# Substitutions in a nanobody against a Burkholderia inclusion body protein

The target was an inclusion body protein from Burkholderia: MKVDPNSINLEKAAQSIQILAVIDTNYIKRSHPNPSLNAQNPTSIPSTALFMLNGHAPGVSSSEGNGNLGLKLNVGDKVSLMGTSLADNSGDAALIYHVQQYSGAQVFAPFTAVTIEQAGAASAAETPDLIATSAQSQVFQAFESVAKSAGSEYLATSFALYTRSQNRKSLFGYFFWVWQAAAA

The starting binder was a nanobody (VHH): QVQLVESGGGLVQAGGSLRLSCAASGFTVSDNDVGWYRQAPGKQRELVAAILFFGGTEYADFVKGRFTISRGNAKNTVYLQMNSLSVEDTAVYYCATTEGNFFWRKDIDYWGQGTQVTVSS

The two are predicted to dock like this:
């Protein structure tokens, strides 16, 4: 069977959308000093406690800058969500462990955790040849899904907050926030 | 102690309107998910509308823009404005909330006593 490589479907091609949630752990600890210690019943936080960003892609829009992303995408588009603290987990760590429907239409397939291991990138000095000194491997976790149906969905994203105490991280508590996505 | 008290039900002709109220005590309506459910005779209790802690609202498909859920934070009360009522809307209407998170995925912890809505043709 022969496929014409110059054939262009007028429908928009499916895209992979990277989303980053940057969690203000200091604000959350101040505003919620006695959070849930039960991962199955996390403490809710408002959208003002974090920042969501997504990559720019044709036909995709959002309301970046807080925890309600308001993502608008197309059926067939894929999403990949990572979360971190403002210091990129170097102090307090925010570790997403679950993404699930809170309410609305069933737009997304169930979110699944994907582990990514790659060589790290860090600067050892202020010179252009720094990257070769940062070959240490890093592990990242993303939560991925695909928009399989049109509609609007509210998604609960749960994370564990670990605070740095001396030379180790201590569990502070479990939290979640809700953000919206709509597919056409 | 959580309490939910519904009011505003009654008899109304088809095409008419009613406004239900759910006065809450023991928790703050603006910090929690609160829902309206209904149960017609012989049927299971079904969600009508919910107002969520972050301000979002959800409506059952059968509402079709006829009902509006809202809250009055000063009175700690949740409202359901019901317009264009039909005979199929006849039911006991309950206000509901739960402790913790994920209102939609858990058994409801607290129910009001219900208020009867009867729509005549």
């Amino acid at each position: 069977m022969k496929v014409d490589p110059n054939s262009i479907n007028l429908e928009k091609a499916a895209q992979s959308i990277q989303i980053l949630a940057v969690i203000d752990t200091n604000y959350i600890k101040r505003s919620h000093p006695n959070p849930s210690l039960n991962a199955q019943n996390p403490t809710s936080i408002p959208s003002t406690a974090l920042f969501m960003l997504n990559g720019h892609a044709p036909g995709v829009s959002s309301s970046e800058g807080n925890g309600n992303l308001g993502l608008k995408l197309n059926v067939g588009d894929k999403v990949s969500l990572m979360g971190t603290s403002l210091a990129d987990n170097s102090g307090d760590a925010a570790l997403i462990y679950h993404v699930q429907q809170y309410s609305g239409a069933q737009v997304f397939a169930p979110f699944t955790a994907v582990t990514i291991e790659q060589a790290g990138a860090a600067s050892a000095a202020e010179t252009p040849d720094l990257i070769a000194t940062s070959a240490q491997s890093q592990v990242f976790q993303a939560f991925e899904s695909v928009a399989k149906s049109a509609g609007s969905e509210y998604l609960a994203t749960s994370f564990a907050l670990y605070t740095r105490s001396q030379n180790r991280k201590s569990l502070f508590g479990y939290f979640f926030w809700v953000w919206q996505a709509a597919a056409a | 102690q959580v309490q939910l008290v519904e009011s505003g039900g009654g008899l109304v002709q088809a095409g008419g309107s009613l406004r239900l109220s759910c006065a809450a005590s023991g928790f703050t309506v603006s910090d929690n998910d609160v829902g309206w459910y209904r149960q017609a005779p012989g049927k299971q209790r079904e969600l009508v509308a919910a107002i969520l802690f972050f301000g979002g609202t959800e409506y059952a498909d059968f509402v079709k823009g006829r009902f509006t859920i809202s809250r009055g934070n000063a009175k700690n009360t949740v409202y359901l404005q019901m317009n264009s009522l039909s005979v199929e809307d006849t039911a006991v209407y309950y206000c509901a909330t739960t402790e913790g998170n994920f209102f939609w995925r858990k058994d409801i912890d607290y129910w009001g006593q219900g208020t009867q809505v009867t729509v005549s043709s």

The site combined target strand residues, including Gln100, Tyr102, Ser103, Tyr154, Phe176 and Val178, with loop residues such as Gln40, Asn41, Pro42 and Ser44. All three of the nanobody's binding loops (CDR1, CDR2 and CDR3) met target Tyr102. Numbering is sequential along each chain and follows no antibody scheme. All structures and binding outcomes were computed, and none was measured.

Trial 1. F54Y and N101L were made together. Binder Phe54, in CDR2, lay against target Tyr102, Tyr154 and Val178, while Asn101, in CDR3, touched target Phe176. Computed binding went down sharply, and the starting design was retained. The variant had no reliable pose. An added hydroxyl may have suited the hydrophobic patch poorly, but neither substitution could be blamed alone.

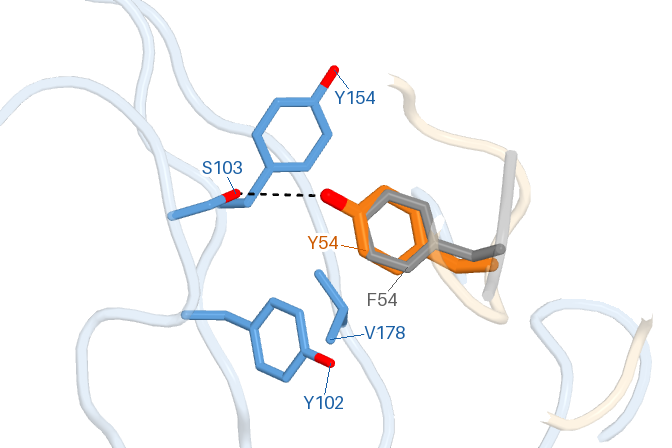
F54Y is shown with the old side chain gray, the new one orange, and target Tyr102, Ser103, Tyr154 and Val178 blue. These views use one predicted model apiece and draw its polar contacts as dashes; the discussion ignores those that don't recur across predictions.

Trial 2. R105K changed a CDR3 arginine that hydrogen-bonded to the backbone of target Gln101 and rested against Gln101 and Tyr102. Computed binding stayed about level, and arginine was kept. Lysine only grazed target Asn41, which suggested that the arginine's contacts contributed little overall.

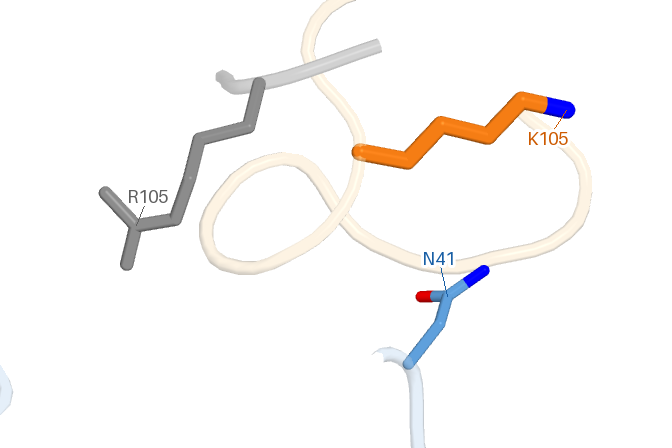
R105K is shown with target Asn41, the old binder overlaid on the new pose.

Trial 3. L52F replaced a CDR2 leucine that touched target Tyr102. The substitution was predicted to strengthen binding and gave the best design so far. Phenylalanine met the same tyrosine, although binder Glu58 lost its packing against target Ser103. An aromatic ring probably offered the tyrosine a broader surface than branched leucine did.

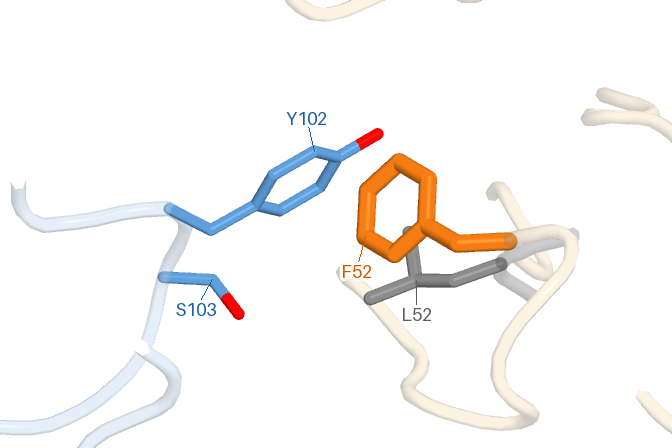
L52F is shown with target Tyr102 and Ser103.

Trial 4. F54L and N101D altered the binder ring lying against target Tyr102, Tyr154 and Val178, and the asparagine beside target Phe176. The pair was predicted to weaken binding greatly and was dropped. The binder could not be placed with confidence. Losing the ring, bringing a negative charge near a nonpolar surface, or both might have been responsible.

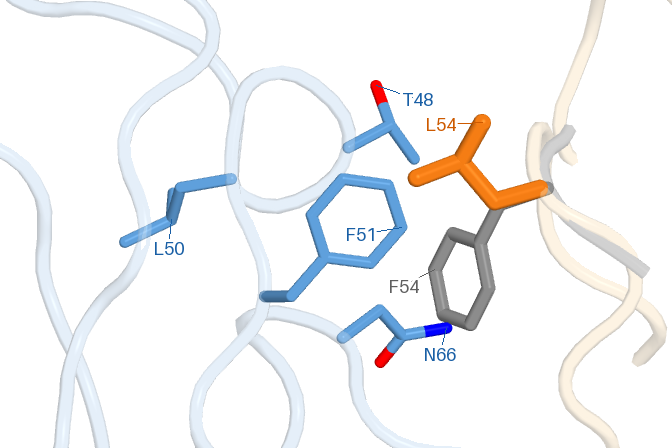
F54L is shown with target Thr48, Leu50, Phe51 and Asn66, the old binder overlaid on the new pose.

Trial 5. G100N and F103Y both fell in CDR3. Binder Gly100 had no consistent contact, whereas Phe103 touched target Gln100, Gln101, Tyr102 and Ala156. Computed binding went up, and both were carried forward. In a shifted pose, binder Asn100 hydrogen-bonded to target Asn41, and Tyr103 lay against target Gln40 and Asn41, bonding to the Gln40 backbone. Binder Asn101 gained hydrogen bonds to target Ser44 and, through its own backbone, Tyr102. Binder Phe102 reached target Pro42, while Trp104 left target Pro42 and Phe176. The new polar network plausibly outweighed the lost packing, though the credit could not be divided between the substitutions.

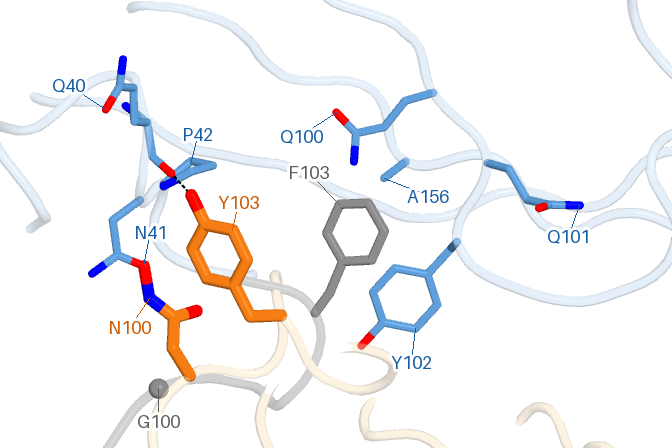
G100N and F103Y are shown with target residues including Gln40, Asn41, Gln100 and Tyr102.

Trial 6. D33N changed a CDR1 aspartate that hydrogen-bonded to target Tyr102. It was predicted to strengthen binding and joined the best design so far. Asparagine kept the bond, and binder Trp104 now settled against that tyrosine and hydrogen-bonded to its backbone. A neutral amide costs less to withdraw from water than a carboxylate, which may have favored it here.

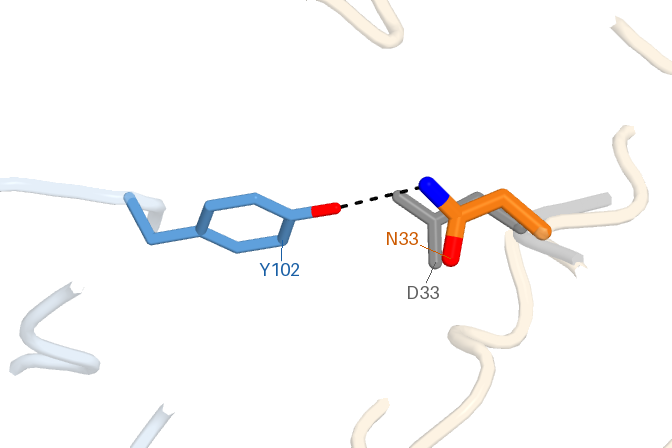
D33N is shown with target Tyr102.

Trial 7. F53Q replaced a CDR2 ring that covered target Ser44, Phe176 and Val178. Computed binding went down, so phenylalanine stayed. Glutamine hydrogen-bonded to Ser44 but gave up both hydrophobic partners. Binder Asn100, Asn101 and Tyr103 also lost their previous hydrogen bonds to the target loop, although Asn100 found another to the Gln40 backbone. The new polar contacts apparently could not repay these losses.

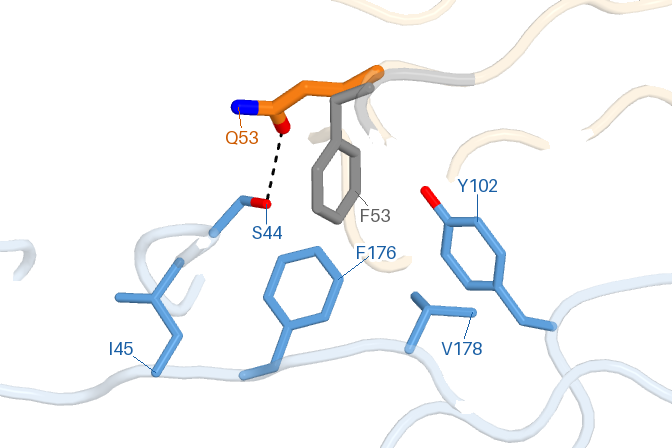
F53Q is shown with target Ser44, Ile45, Tyr102, Phe176 and Val178.

Trial 8. F54I changed only the binder residue bridging target Tyr102, Tyr154 and Val178. This was predicted to weaken binding severely and was discarded. Isoleucine still touched Tyr154 and Val178 but no longer reached Tyr102. Hydrophobicity alone therefore seemed insufficient: the position probably needed the length and flat shape of the phenyl ring.

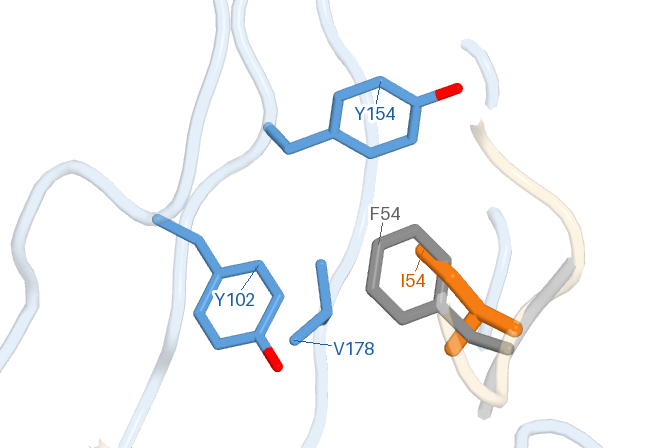
F54I is shown with target Tyr102, Tyr154 and Val178.

Trial 9. G56F was paired with Y103L. Binder Gly56, in CDR2, only brushed target Tyr154, while Tyr103 touched target Gln40 and hydrogen-bonded to its backbone. Computed binding fell steeply, and neither was kept. The pose moved: Phe56 rested on Tyr154, but Leu103 scarcely reached Gln40, and binder Trp104 lost its bond to the target Tyr102 backbone. Leucine's lack of a hydroxyl may have mattered, or the added bulk at 56 may have displaced the binder.

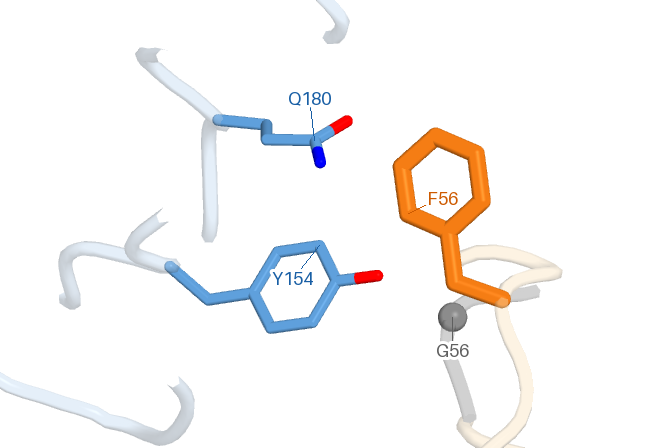
G56F is shown with target Tyr154 and Gln180.

Trial 10. Y103W exchanged the binder tyrosine that touched and bonded to target Gln40. Predicted binding was essentially unchanged, and tyrosine remained. Tryptophan also hydrogen-bonded to the Gln40 backbone, and binder Asn101 gained contact with target Phe176. The indole NH probably stood in for the hydroxyl as a donor.

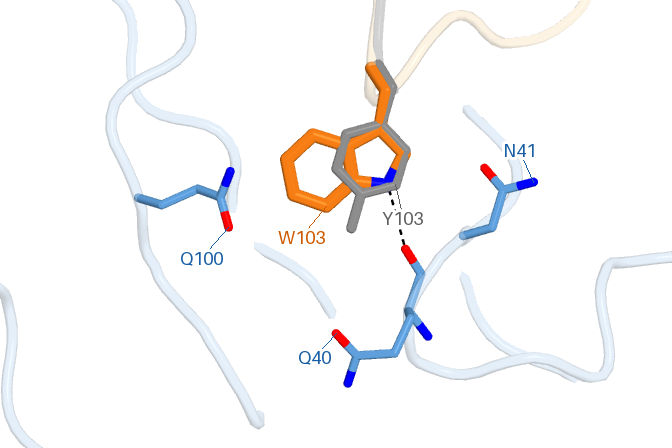
Y103W is shown with target Gln40, Asn41 and Gln100.

Trial 11. F53W enlarged the binder ring over target Ser44, Phe176 and Val178. Computed binding held about steady, so the best design so far kept phenylalanine. Tryptophan preserved those contacts, added target Tyr102 and hydrogen-bonded to the backbone of target Ile45. Either aromatic seemed able to cover the patch, but the contacts did not explain why the additions brought no gain.

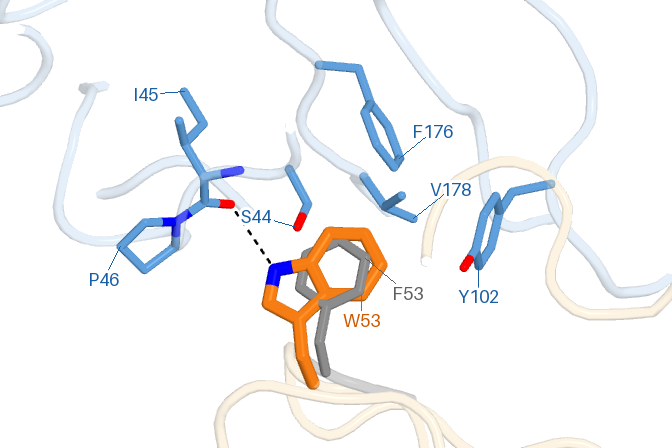
F53W is shown with target residues including Ser44, Ile45, Tyr102, Phe176 and Val178.

Trial 12. F52S and F102L replaced two binder rings. Phe52 by now touched target Tyr102 and Ser103, and Phe102, in CDR3, sat against target Pro42, Gln100 and Phe176. Together they were predicted to weaken binding greatly and were set aside. No dependable pose emerged. Reduced aromatic packing was a likely cause, with each position's share unknown.

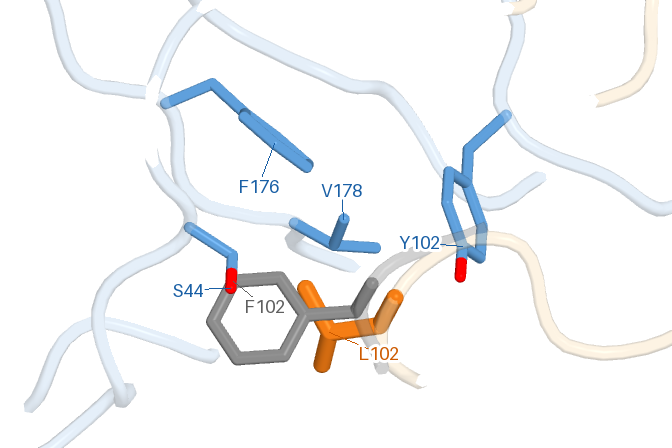
F102L is shown with target Ser44, Tyr102, Phe176 and Val178, the old binder overlaid on the new pose.

Trial 13. F102R changed just the binder ring that met target Pro42, Gln100 and Phe176. Computed binding went far down, and Phe102 was retained. The variant's placement was uncertain. A flexible, charged side chain was probably a poor match for the nonpolar faces of proline and phenylalanine.

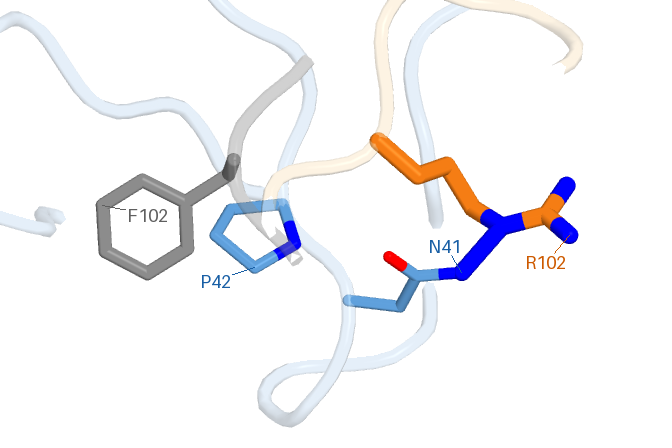
F102R is shown with target Asn41 and Pro42, the old binder overlaid on the new pose.

Trial 14. F54V and F102Y came together. Binder Phe54 touched target Tyr102, Tyr154 and Val178, and Phe102 touched target Pro42, Gln100 and Phe176. A large drop in computed binding ruled the pair out. In an altered pose, binder Tyr102 kept Pro42 and Phe176 and hydrogen-bonded to Gln100, but Val54 reached only Val178. Given the F54I result, valine was the likelier cause, although F102Y was not tested alone.

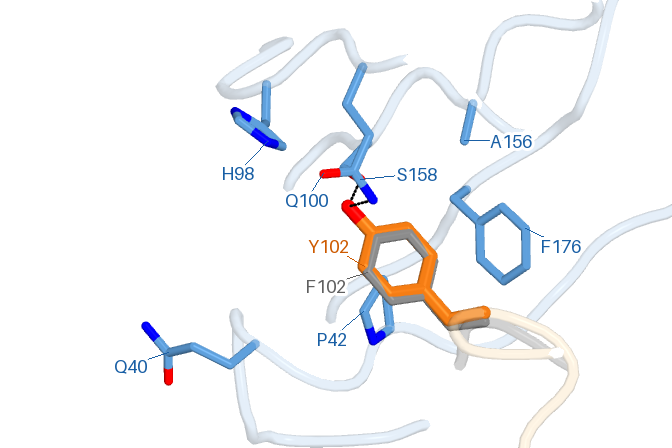
F102Y is shown with target residues including Pro42, Gln100 and Phe176.

Trial 15. N33I and F53V changed the binder amide bonded to target Tyr102 and the ring over target Ser44, Phe176 and Val178. The combination was predicted to weaken binding sharply and was not adopted. It yielded no trustworthy pose. Isoleucine's side chain cannot hydrogen-bond, and valine covers less surface than phenylalanine, so either could have contributed.

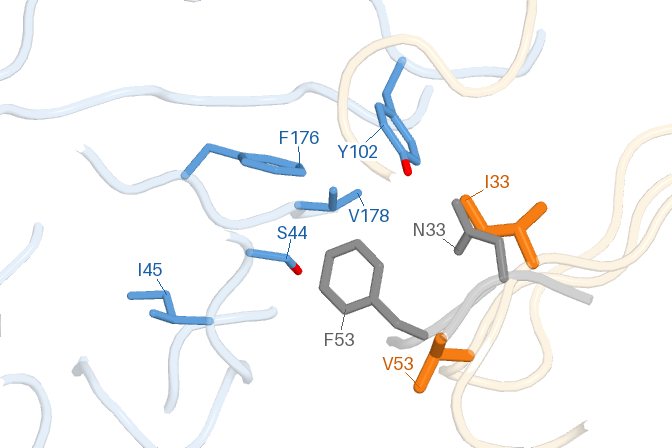
N33I and F53V are shown with target Ser44, Ile45, Tyr102, Phe176 and Val178.

Trial 16. F53V and F102K replaced the two binder rings that shared target Phe176, one also touching Ser44 and Val178, the other Pro42 and Gln100. Computed binding went down heavily, and both rings stayed. No pose was convincing. A short side chain and a charged one probably covered this hydrophobic surface poorly, though their effects could not be separated.

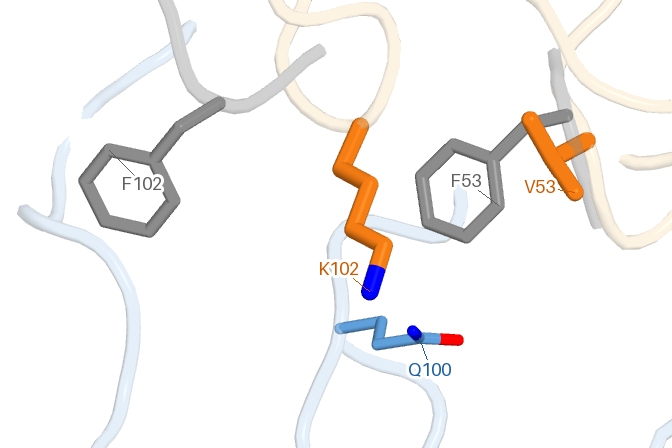
F53V and F102K are shown with target Gln100, the old binder overlaid on the new pose.

The best design overall carried D33N, L52F, G100N and F103Y: QVQLVESGGGLVQAGGSLRLSCAASGFTVSDNNVGWYRQAPGKQRELVAAIFFFGGTEYADFVKGRFTISRGNAKNTVYLQMNSLSVEDTAVYYCATTENNFYWRKDIDYWGQGTQVTVSS

It was predicted to bind far more strongly than the starting design, and its interface was modelled with confidence.

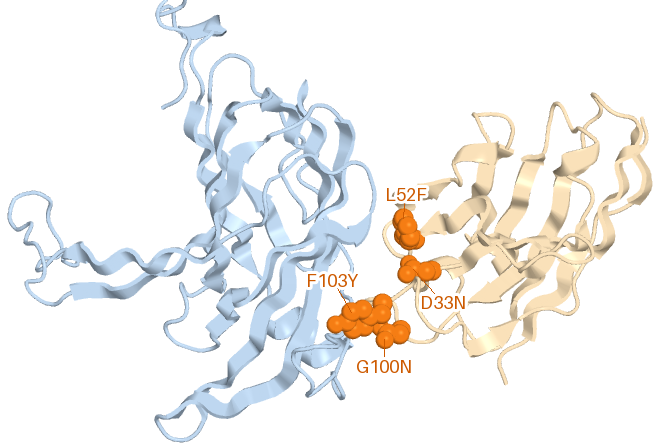
The whole final complex is shown with the target pale blue, the binder pale orange and the side chains that differ from the start as orange spheres.

Against this target, the predictions favored an aromatic core with neutral hydrogen-bonding groups around it. In the core, binder Phe52 lay against target Tyr102, and Phe54 spanned target Tyr102, Tyr154 and Val178. Phenylalanine or tryptophan at binder position 53 covered target Phe176 and Val178, while Phe102 met target Pro42 and Phe176.

Around that core, they favored asparagine over aspartate at binder position 33, and Asn100 together with an aromatic donor, tyrosine or tryptophan, at 103 to engage target Asn41 and Gln40. Binder Glu58, Asn101 and Trp104 supplied further hydrogen bonds, and position 105 accepted arginine or lysine. The clearest things to avoid, each predicted to weaken binding on its own, were branched isoleucine at 54, polar glutamine at 53 and charged arginine at 102.